# Mutating an antibody Fv against a HicA family toxin

The starting design was an antibody Fv set against the strands and an adjoining helix of a HicA family addiction module toxin from Pirellulaceae. All structures and binding outcomes here were computed, and none was tested by experiment.

Target: MGNQPQLPAREVIRKLKTFGFEKDRQKGSHVVMRNDSTGRSVTIPDHGNKPIRKGTLNSILRQSGVDPDAFWNA

Starting design: VH: QVQLQQSGGGLVQPGGSMKIFCAASGFFKFFIELDWVRQSPEKGLEWVAEILLIPDGVETYYAESVKGRFTITRDDSKSRMSLQMNSLRAEDTGIYYCSGKVFGRDYWGQGTTVTVSS VL: DIQLTQTPLSLPVSLGDQASISCRSSQSLLDDSGKTYLHWYLQKPGQSPKLLIYKMSKRASGVPDRFSGSGSGTDFTLKISSVEAEDLGVYFCSQDAKLITFGGGTKLEIK

This is the structural model for those sequences.
């Protein structure tokens, strides 16, 4: 997937919500999300409309335990 | 089973330094937020510091009363969080707890007593 | 910082009584997403605090139905419908809408 769209934080958050993540807390420029079913937590850098870097998104997906293909189809 | 085990603490003179520790028996990497909270008869429960895992490292946060004197760190290779306390004052005396949340549960260590007395 | 004020400081009860503990916040704890960042803890003698209620009204895992939380953006209540001996101890409210703060505590004790 070499040409995946770059996503702002609000879209990453929206997609993660479809997998059971909910906002747990805001800490400065980071949103903490938690999935009560799996016990997983992730932090999402929120800089408004500025897209999240690809490497950062990959780290978010690894921490979340969400399958990358499922994430993109959400 | 996940448990938070604390170590360190004891008696120290004003102006002294001390380091206290909080270790997990499992699943340490899943603690994205870890906190130190202290308790004294005079102030009750008082949040001290937090370390937050972010994608590009960590962010740390401190109560105003300890900024510049205390440093929170985590070492995932040792499954351990620590609090370095410098320039200690009598008002820093108390029971120090570490805490965090994982798997929908709230975890607190057993507490470590720090006494700052001349 | 957000100040939390608890009342009463001490609440003597008989077993089986209903108990009610109040917490007031100096600022609203309700965010734009409808979440309220007010939590309740119980500290039994000689133990560390344990989470009872989070986000105002949700019971933590293993917490009995006799505990309930309610409130608004600034005024919150913890209720115990029928006090049991295991419920005795000190109750704290806490918020993490901003930097974490705690209320001063309410001691639930036998008359």

Binder residues are marked HC (heavy chain) or LC (light chain), and unmarked residues belong to the target. Numbering runs sequentially along each chain rather than following an antibody scheme.

HC Glu33, HC Glu50 and LC Asp96 formed salt bridges with Arg25, while the light chain also engaged Lys23 and Asp24. CDR-H2 lay across Lys27, His30 and Thr43 and reached the helix, and CDR-H3 touched Gly39. This served as the first working design, the best so far, against which variants were judged.

## 1. HC Pro55 to Trp, LC Asp31 to Gln

These mutations were predicted to leave a much poorer binder. In CDR-H2, the bulky tryptophan kept proline's contact with Thr56 but traded Thr43 and Ile60 for His30 and Pro45. In CDR-L1, neutral glutamine gave up the salt bridge to Lys23. Either loss could have mattered.

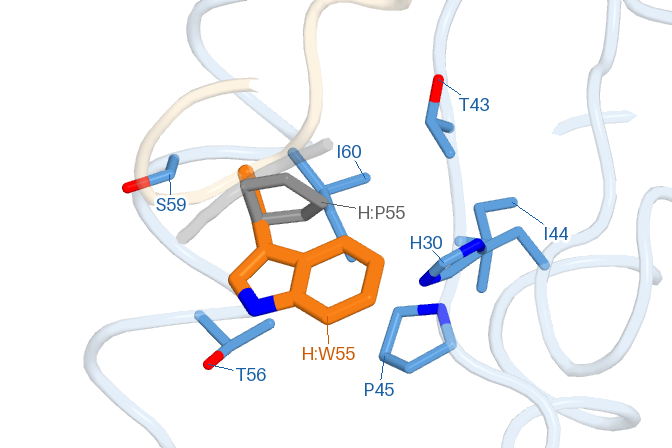
HC Pro55 to Trp near His30, Pro45 and Thr56, with the old side chain gray, the new one orange and target residues blue. Only one of the repeated predictions is pictured each time, with dashes for its possible hydrogen bonds; the text counts only contacts that most of the models share.

## 2. HC Phe30 to Asp, HC Ile32 to Tyr

Following these CDR-H1 mutations, predicted binding was reduced. Aspartate found no lasting partner where phenylalanine had rested against Arg40. Tyrosine kept Ser41 and added Val32, but HC Glu33 lost its own contact with Val32, suggesting crowding.

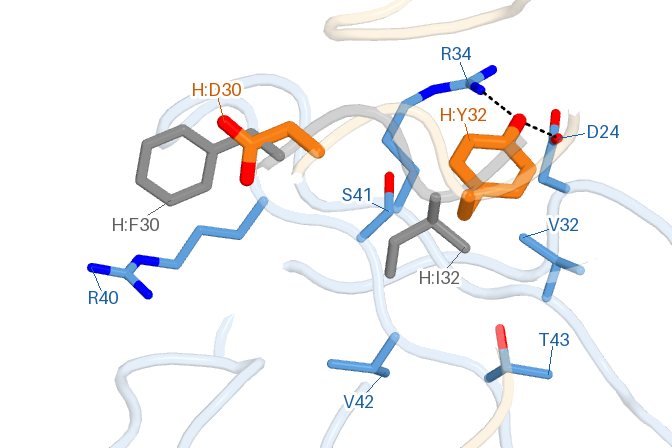
HC Phe30 to Asp and HC Ile32 to Tyr near Val32, Arg40 and Ser41.

## 3. HC Ile54 to Ser, HC Pro55 to Gly

With this pair, modeled association was disfavored relative to the working design. Serine replaced packing against His30 with a hydrogen bond and touched Thr43, but glycine only grazed the helix. Removing proline's ring probably cost both nonpolar contact and loop rigidity.

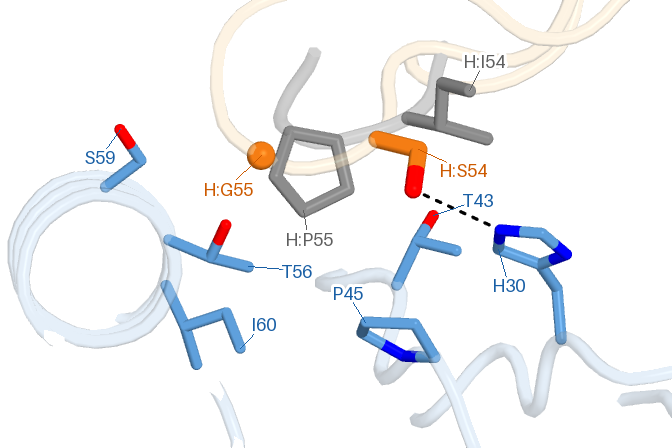
HC Ile54 to Ser and HC Pro55 to Gly near His30, Thr43 and Thr56.

## 4. HC Phe30 to Asn

The computed verdict on this mutation was improved binding. The small amide left Arg40 and hydrogen-bonded to the Gly39 backbone. HC Glu33 also gained a salt bridge to Arg34, which HC Lys101 now contacted, so the benefit may have been partly indirect. This variant became the working design.

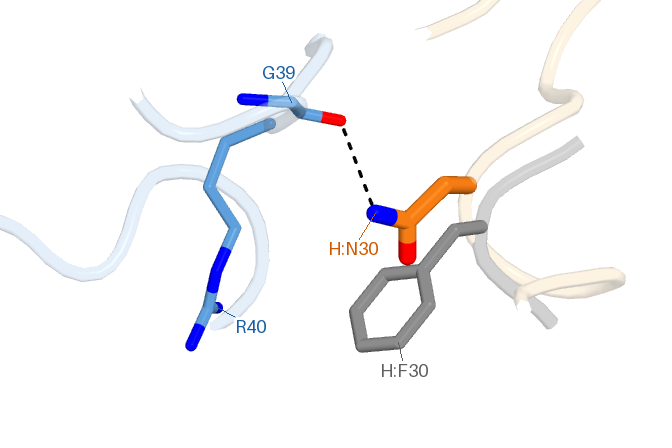
HC Phe30 to Asn near Gly39 and Arg40.

## 5. HC Glu33 to Asp, LC Lys35 to Ile

With these mutations introduced, predicted affinity rose. The shorter aspartate released Val32 but still bridged Arg25 and Arg34. In CDR-L1, isoleucine lay against Lys23 as lysine had, plausibly with less repulsion between positive charges. Both mutations were carried forward.

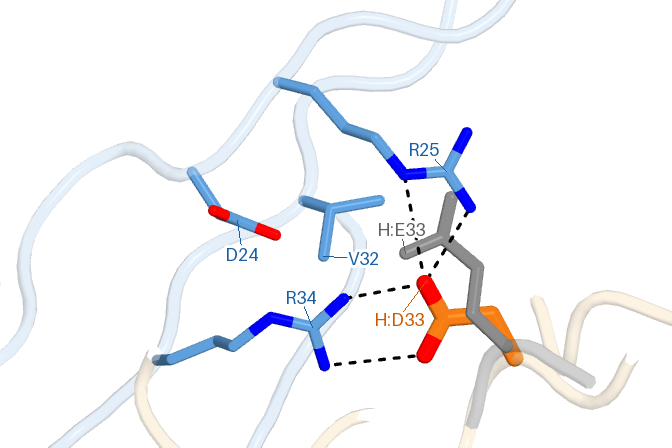
HC Glu33 to Asp near Asp24, Arg25, Val32 and Arg34.

## 6. HC Leu52 to Pro, LC Ile35 to Leu

In the modeled comparison, the working design held a large advantage over this variant. LC Leu35 preserved the Lys23 contact, but proline abandoned Lys27 and Thr43, and HC Asp33 lost Arg34. Proline, which restricts the backbone and cannot donate a hydrogen bond, was the likelier cause.

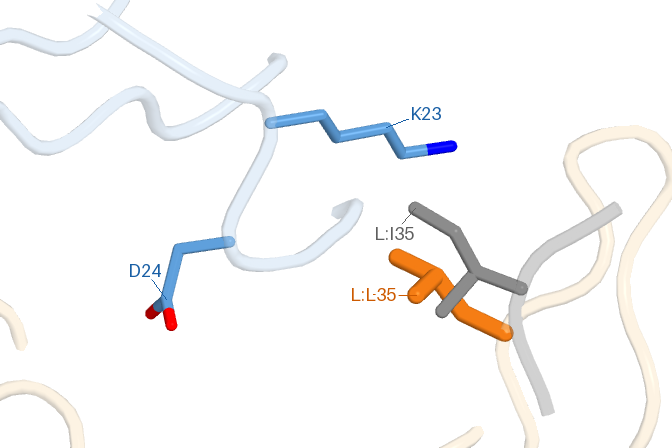
LC Ile35 to Leu near Lys23 and Asp24.

## 7. HC Leu52 to Tyr, HC Asp56 to Gln

These CDR-H2 mutations were predicted to weaken the binder greatly. Tyrosine retained Lys27 and Thr43 and added a hydrogen bond to the Lys27 backbone. However, glutamine lost aspartate's hydrogen bond to Thr56, and HC Asp33 again parted from Arg34. The larger side chains may have shifted the fit.

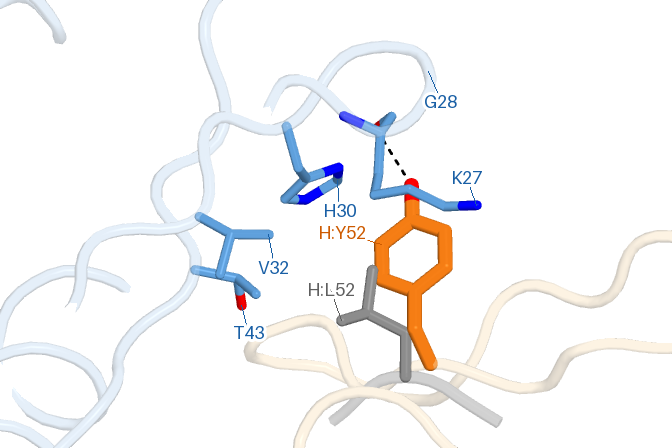
HC Leu52 to Tyr near Lys27, His30 and Thr43.

## 8. LC Ser33 to Tyr

After this mutation, predicted binding was essentially unaltered. Both side chains merely brushed Lys23, so this CDR-L1 position appeared peripheral. Some CDR-H3 contacts rearranged without evident benefit, and serine was retained.

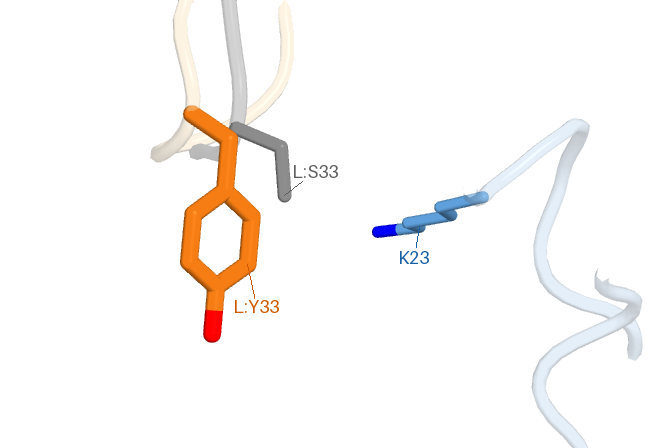
LC Ser33 to Tyr near Lys23.

## 9. HC Asn30 to Leu, HC Leu53 to Tyr

For this variant, modeled association was favored over the working design. Asparagine had by now drifted to the edge of Gly39, whereas leucine settled against it. Tyrosine kept the backbone hydrogen bond to Thr43. HC Lys101 gained a salt bridge to Asp24, but had also done so in variant 8 without benefit. Closer packing at Gly39 was a plausible explanation, though neither mutation was tested alone. Both were carried forward.

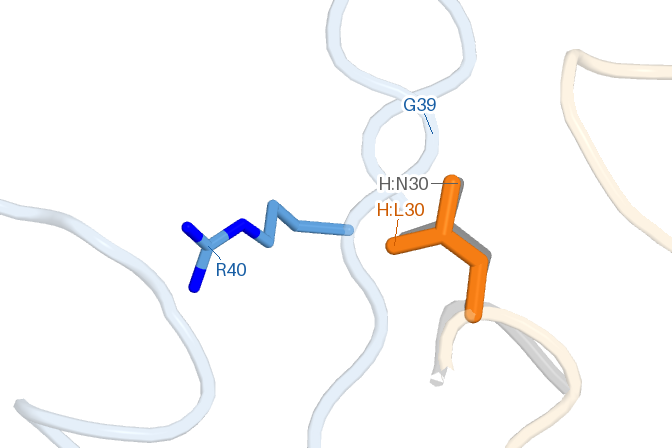
HC Asn30 to Leu near Gly39 and Arg40.

## 10. HC Ile32 to Phe, HC Asp33 to Glu

The prediction for this pair was reduced binding. Phenylalanine extended isoleucine's contacts with Ser41 and Val42 to Thr43 and Gln63. Glutamate kept the bridges to both arginines but approached the like-charged Asp24. The broader contact did not translate into a net gain.

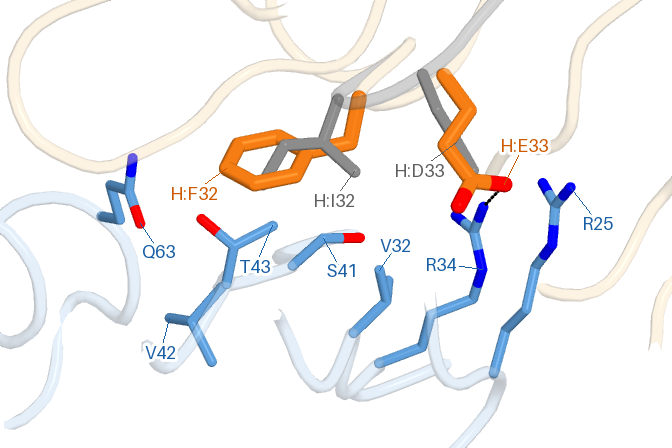
HC Ile32 to Phe and HC Asp33 to Glu near Arg25, Arg34, Ser41 and Val42.

## 11. HC Phe103 to Leu, LC Ser33 to Thr

With these mutations in place, predicted affinity fell. Phenylalanine in CDR-H3 had covered Ser37, Thr38 and Gly39, whereas leucine reached only Gly39, and HC Leu30 lost its contact there. Threonine remained peripheral, which pointed tentatively to the missing aromatic ring.

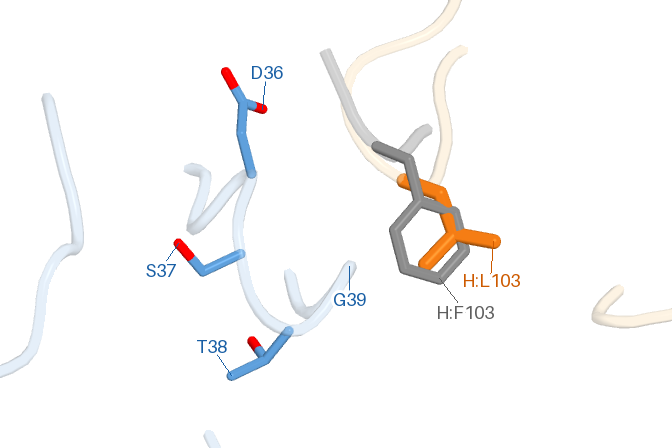
HC Phe103 to Leu near Ser37, Thr38 and Gly39.

## 12. HC Asp33 to Glu

Against this single reversion, the predicted advantage went to the working design. Either acid bridged Arg25 and Arg34, but the longer glutamate came close to Asp24. Repulsion or a poorer fit may have outweighed a salt bridge regained between LC Asp96 and Arg25. This mutation might also have accounted for variant 10.

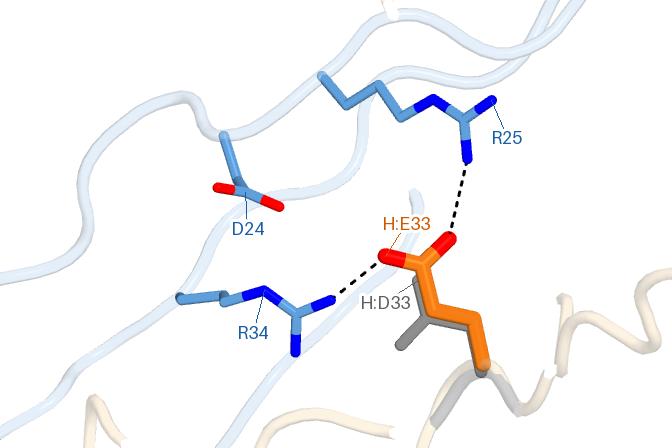
HC Asp33 to Glu near Asp24, Arg25 and Arg34.

## 13. HC Phe103 to Trp, LC Asp96 to Asn

These mutations were predicted to leave binding about the same. Tryptophan kept only Gly39, asparagine in CDR-L3 withdrew from Arg25, and HC Glu50 lost Lys27. The contacts did not explain the tie, which showed that losing Ser37 and Thr38 was not necessarily costly. The working design stood.

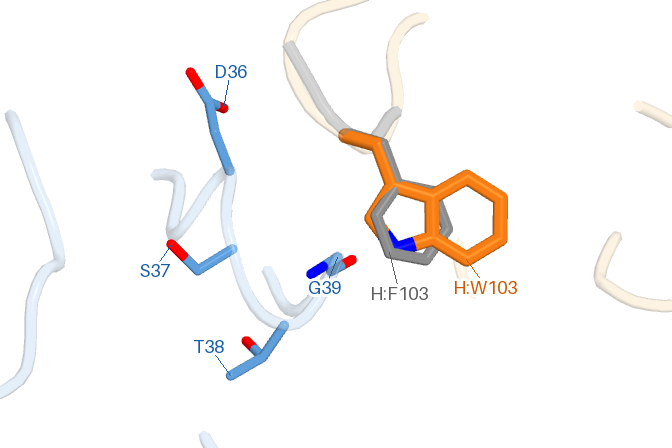
HC Phe103 to Trp near Ser37, Thr38 and Gly39.

## 14. HC Glu50 to Gln, HC Tyr53 to Thr

Following these CDR-H2 mutations, modeled binding was reduced. Glutamine exchanged the salt bridges to Arg25 and Lys27 for a hydrogen bond to Arg25. Threonine preserved the backbone bond to Thr43, making the lost negative charge the more evident explanation.

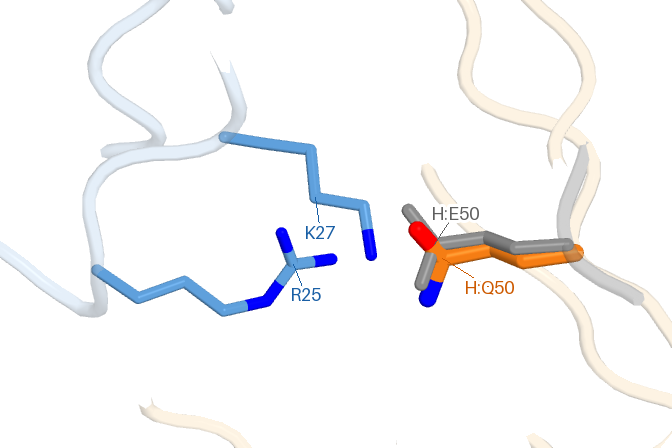
HC Glu50 to Gln near Arg25 and Lys27.

## 15. HC Glu50 to Trp, HC Phe103 to Asn

Here, predicted association was strongly disfavored relative to the working design. Tryptophan lay against Lys27 and Gly28 but could not replace glutamate's salt bridges, and HC Asp33 switched from Arg34 to Lys27. Asparagine retained only Gly39. Disrupted charge pairing and the loss of the HC Phe103 ring may both have contributed.

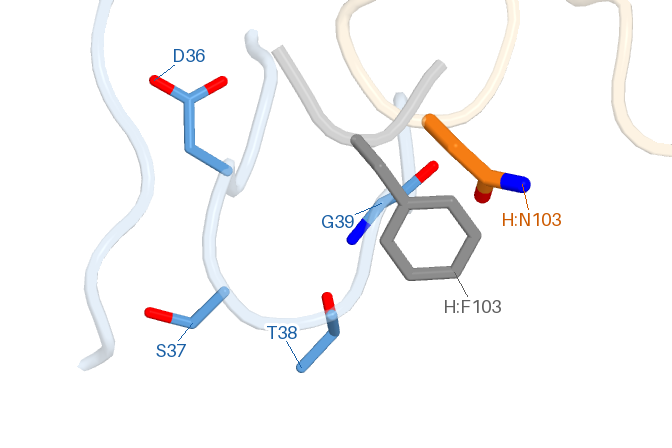
HC Phe103 to Asn near Ser37, Thr38 and Gly39.

## 16. HC Val102 to Asn, LC Leu99 to Tyr

The computed verdict on this pair was reduced binding. Valine had only skimmed Gly39, whereas asparagine hydrogen-bonded to its backbone and touched Arg34. Tyrosine, like leucine, hardly reached Lys27. HC Lys101 lost its bridge to Asp24, suggesting that the new contacts came at the price of rearranging CDR-H3.

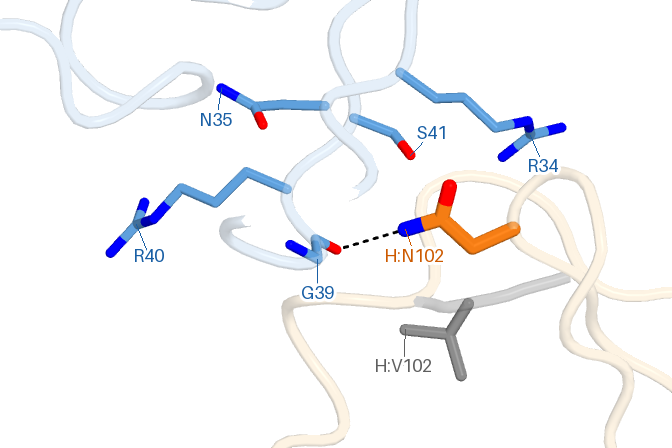
HC Val102 to Asn near Arg34 and Gly39.

## 17. HC Ile32 to Leu, LC Asp96 to Glu

With these mutations introduced, predicted affinity fell sharply. Leucine kept Ser41 and traded Val42 for Val32 and Thr43, while glutamate added a salt bridge to Arg25. HC Leu30 lost Gly39 and HC Lys101 lost Asp24, but these changes did not clearly explain so large a drop.

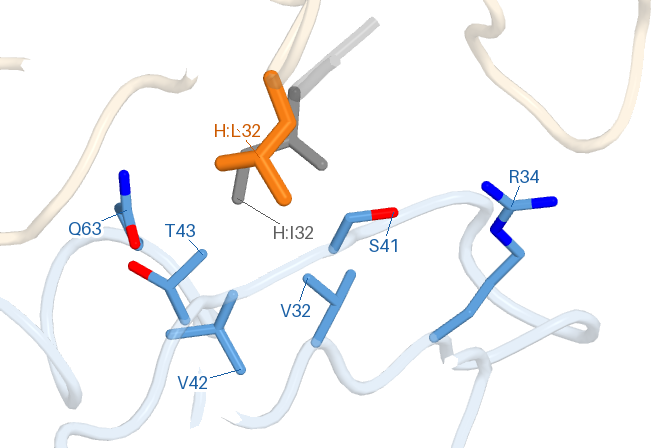
HC Ile32 to Leu near Val32, Ser41, Val42 and Thr43.

## The final design

Variant 9 was the best overall, with a confidently modeled interface and far better predicted binding than the starting design. Its net mutations were HC Phe30 to Leu, HC Glu33 to Asp, HC Leu53 to Tyr and LC Lys35 to Ile.

Final design: VH: QVQLQQSGGGLVQPGGSMKIFCAASGFFKLFIDLDWVRQSPEKGLEWVAEILYIPDGVETYYAESVKGRFTITRDDSKSRMSLQMNSLRAEDTGIYYCSGKVFGRDYWGQGTTVTVSS VL: DIQLTQTPLSLPVSLGDQASISCRSSQSLLDDSGITYLHWYLQKPGQSPKLLIYKMSKRASGVPDRFSGSGSGTDFTLKISSVEAEDLGVYFCSQDAKLITFGGGTKLEIK

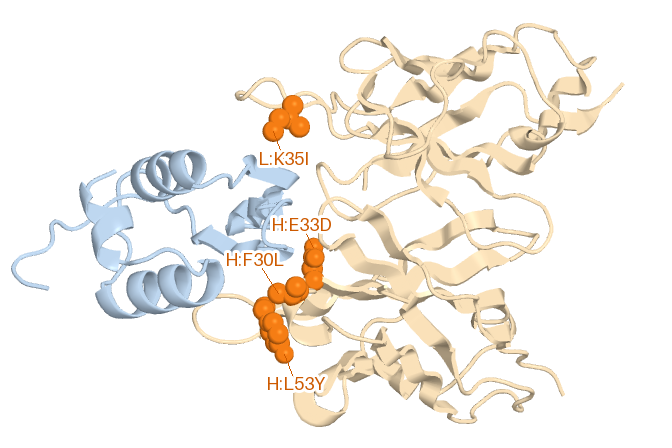
The final complex, with the target pale blue, the binder pale orange and side chains that differ from the start as orange spheres.

## What the target wants from a binder

The predictions favored acids facing the target's basic strands: HC Asp33 between Arg25 and Arg34, HC Glu50 between Arg25 and Lys27, and LC Asp31 at Lys23. Length mattered as well as charge, since HC Asp33 outperformed glutamate when tested alone. The acidic Asp24 was met by HC Lys101 and LC Lys55.

Around these charges, the models favored moderately sized nonpolar side chains: HC Leu30 at Gly39, HC Ile32 at Ser41 and Val42, HC Leu52 at Lys27 and Thr43, and LC Ile35 at Lys23. HC Pro55 and HC Asp56 held the helix, HC Tyr53 bonded to Thr43 through the backbone, and HC position 103 appeared to suit an aromatic ring.

The predictions argued against removing the charge of HC Glu50 or replacing HC Ile32, HC Leu52 or HC Pro55, although that evidence came from paired mutations. Extra bulk or an added hydrogen bond often coincided with weaker predicted binding when established contacts were lost.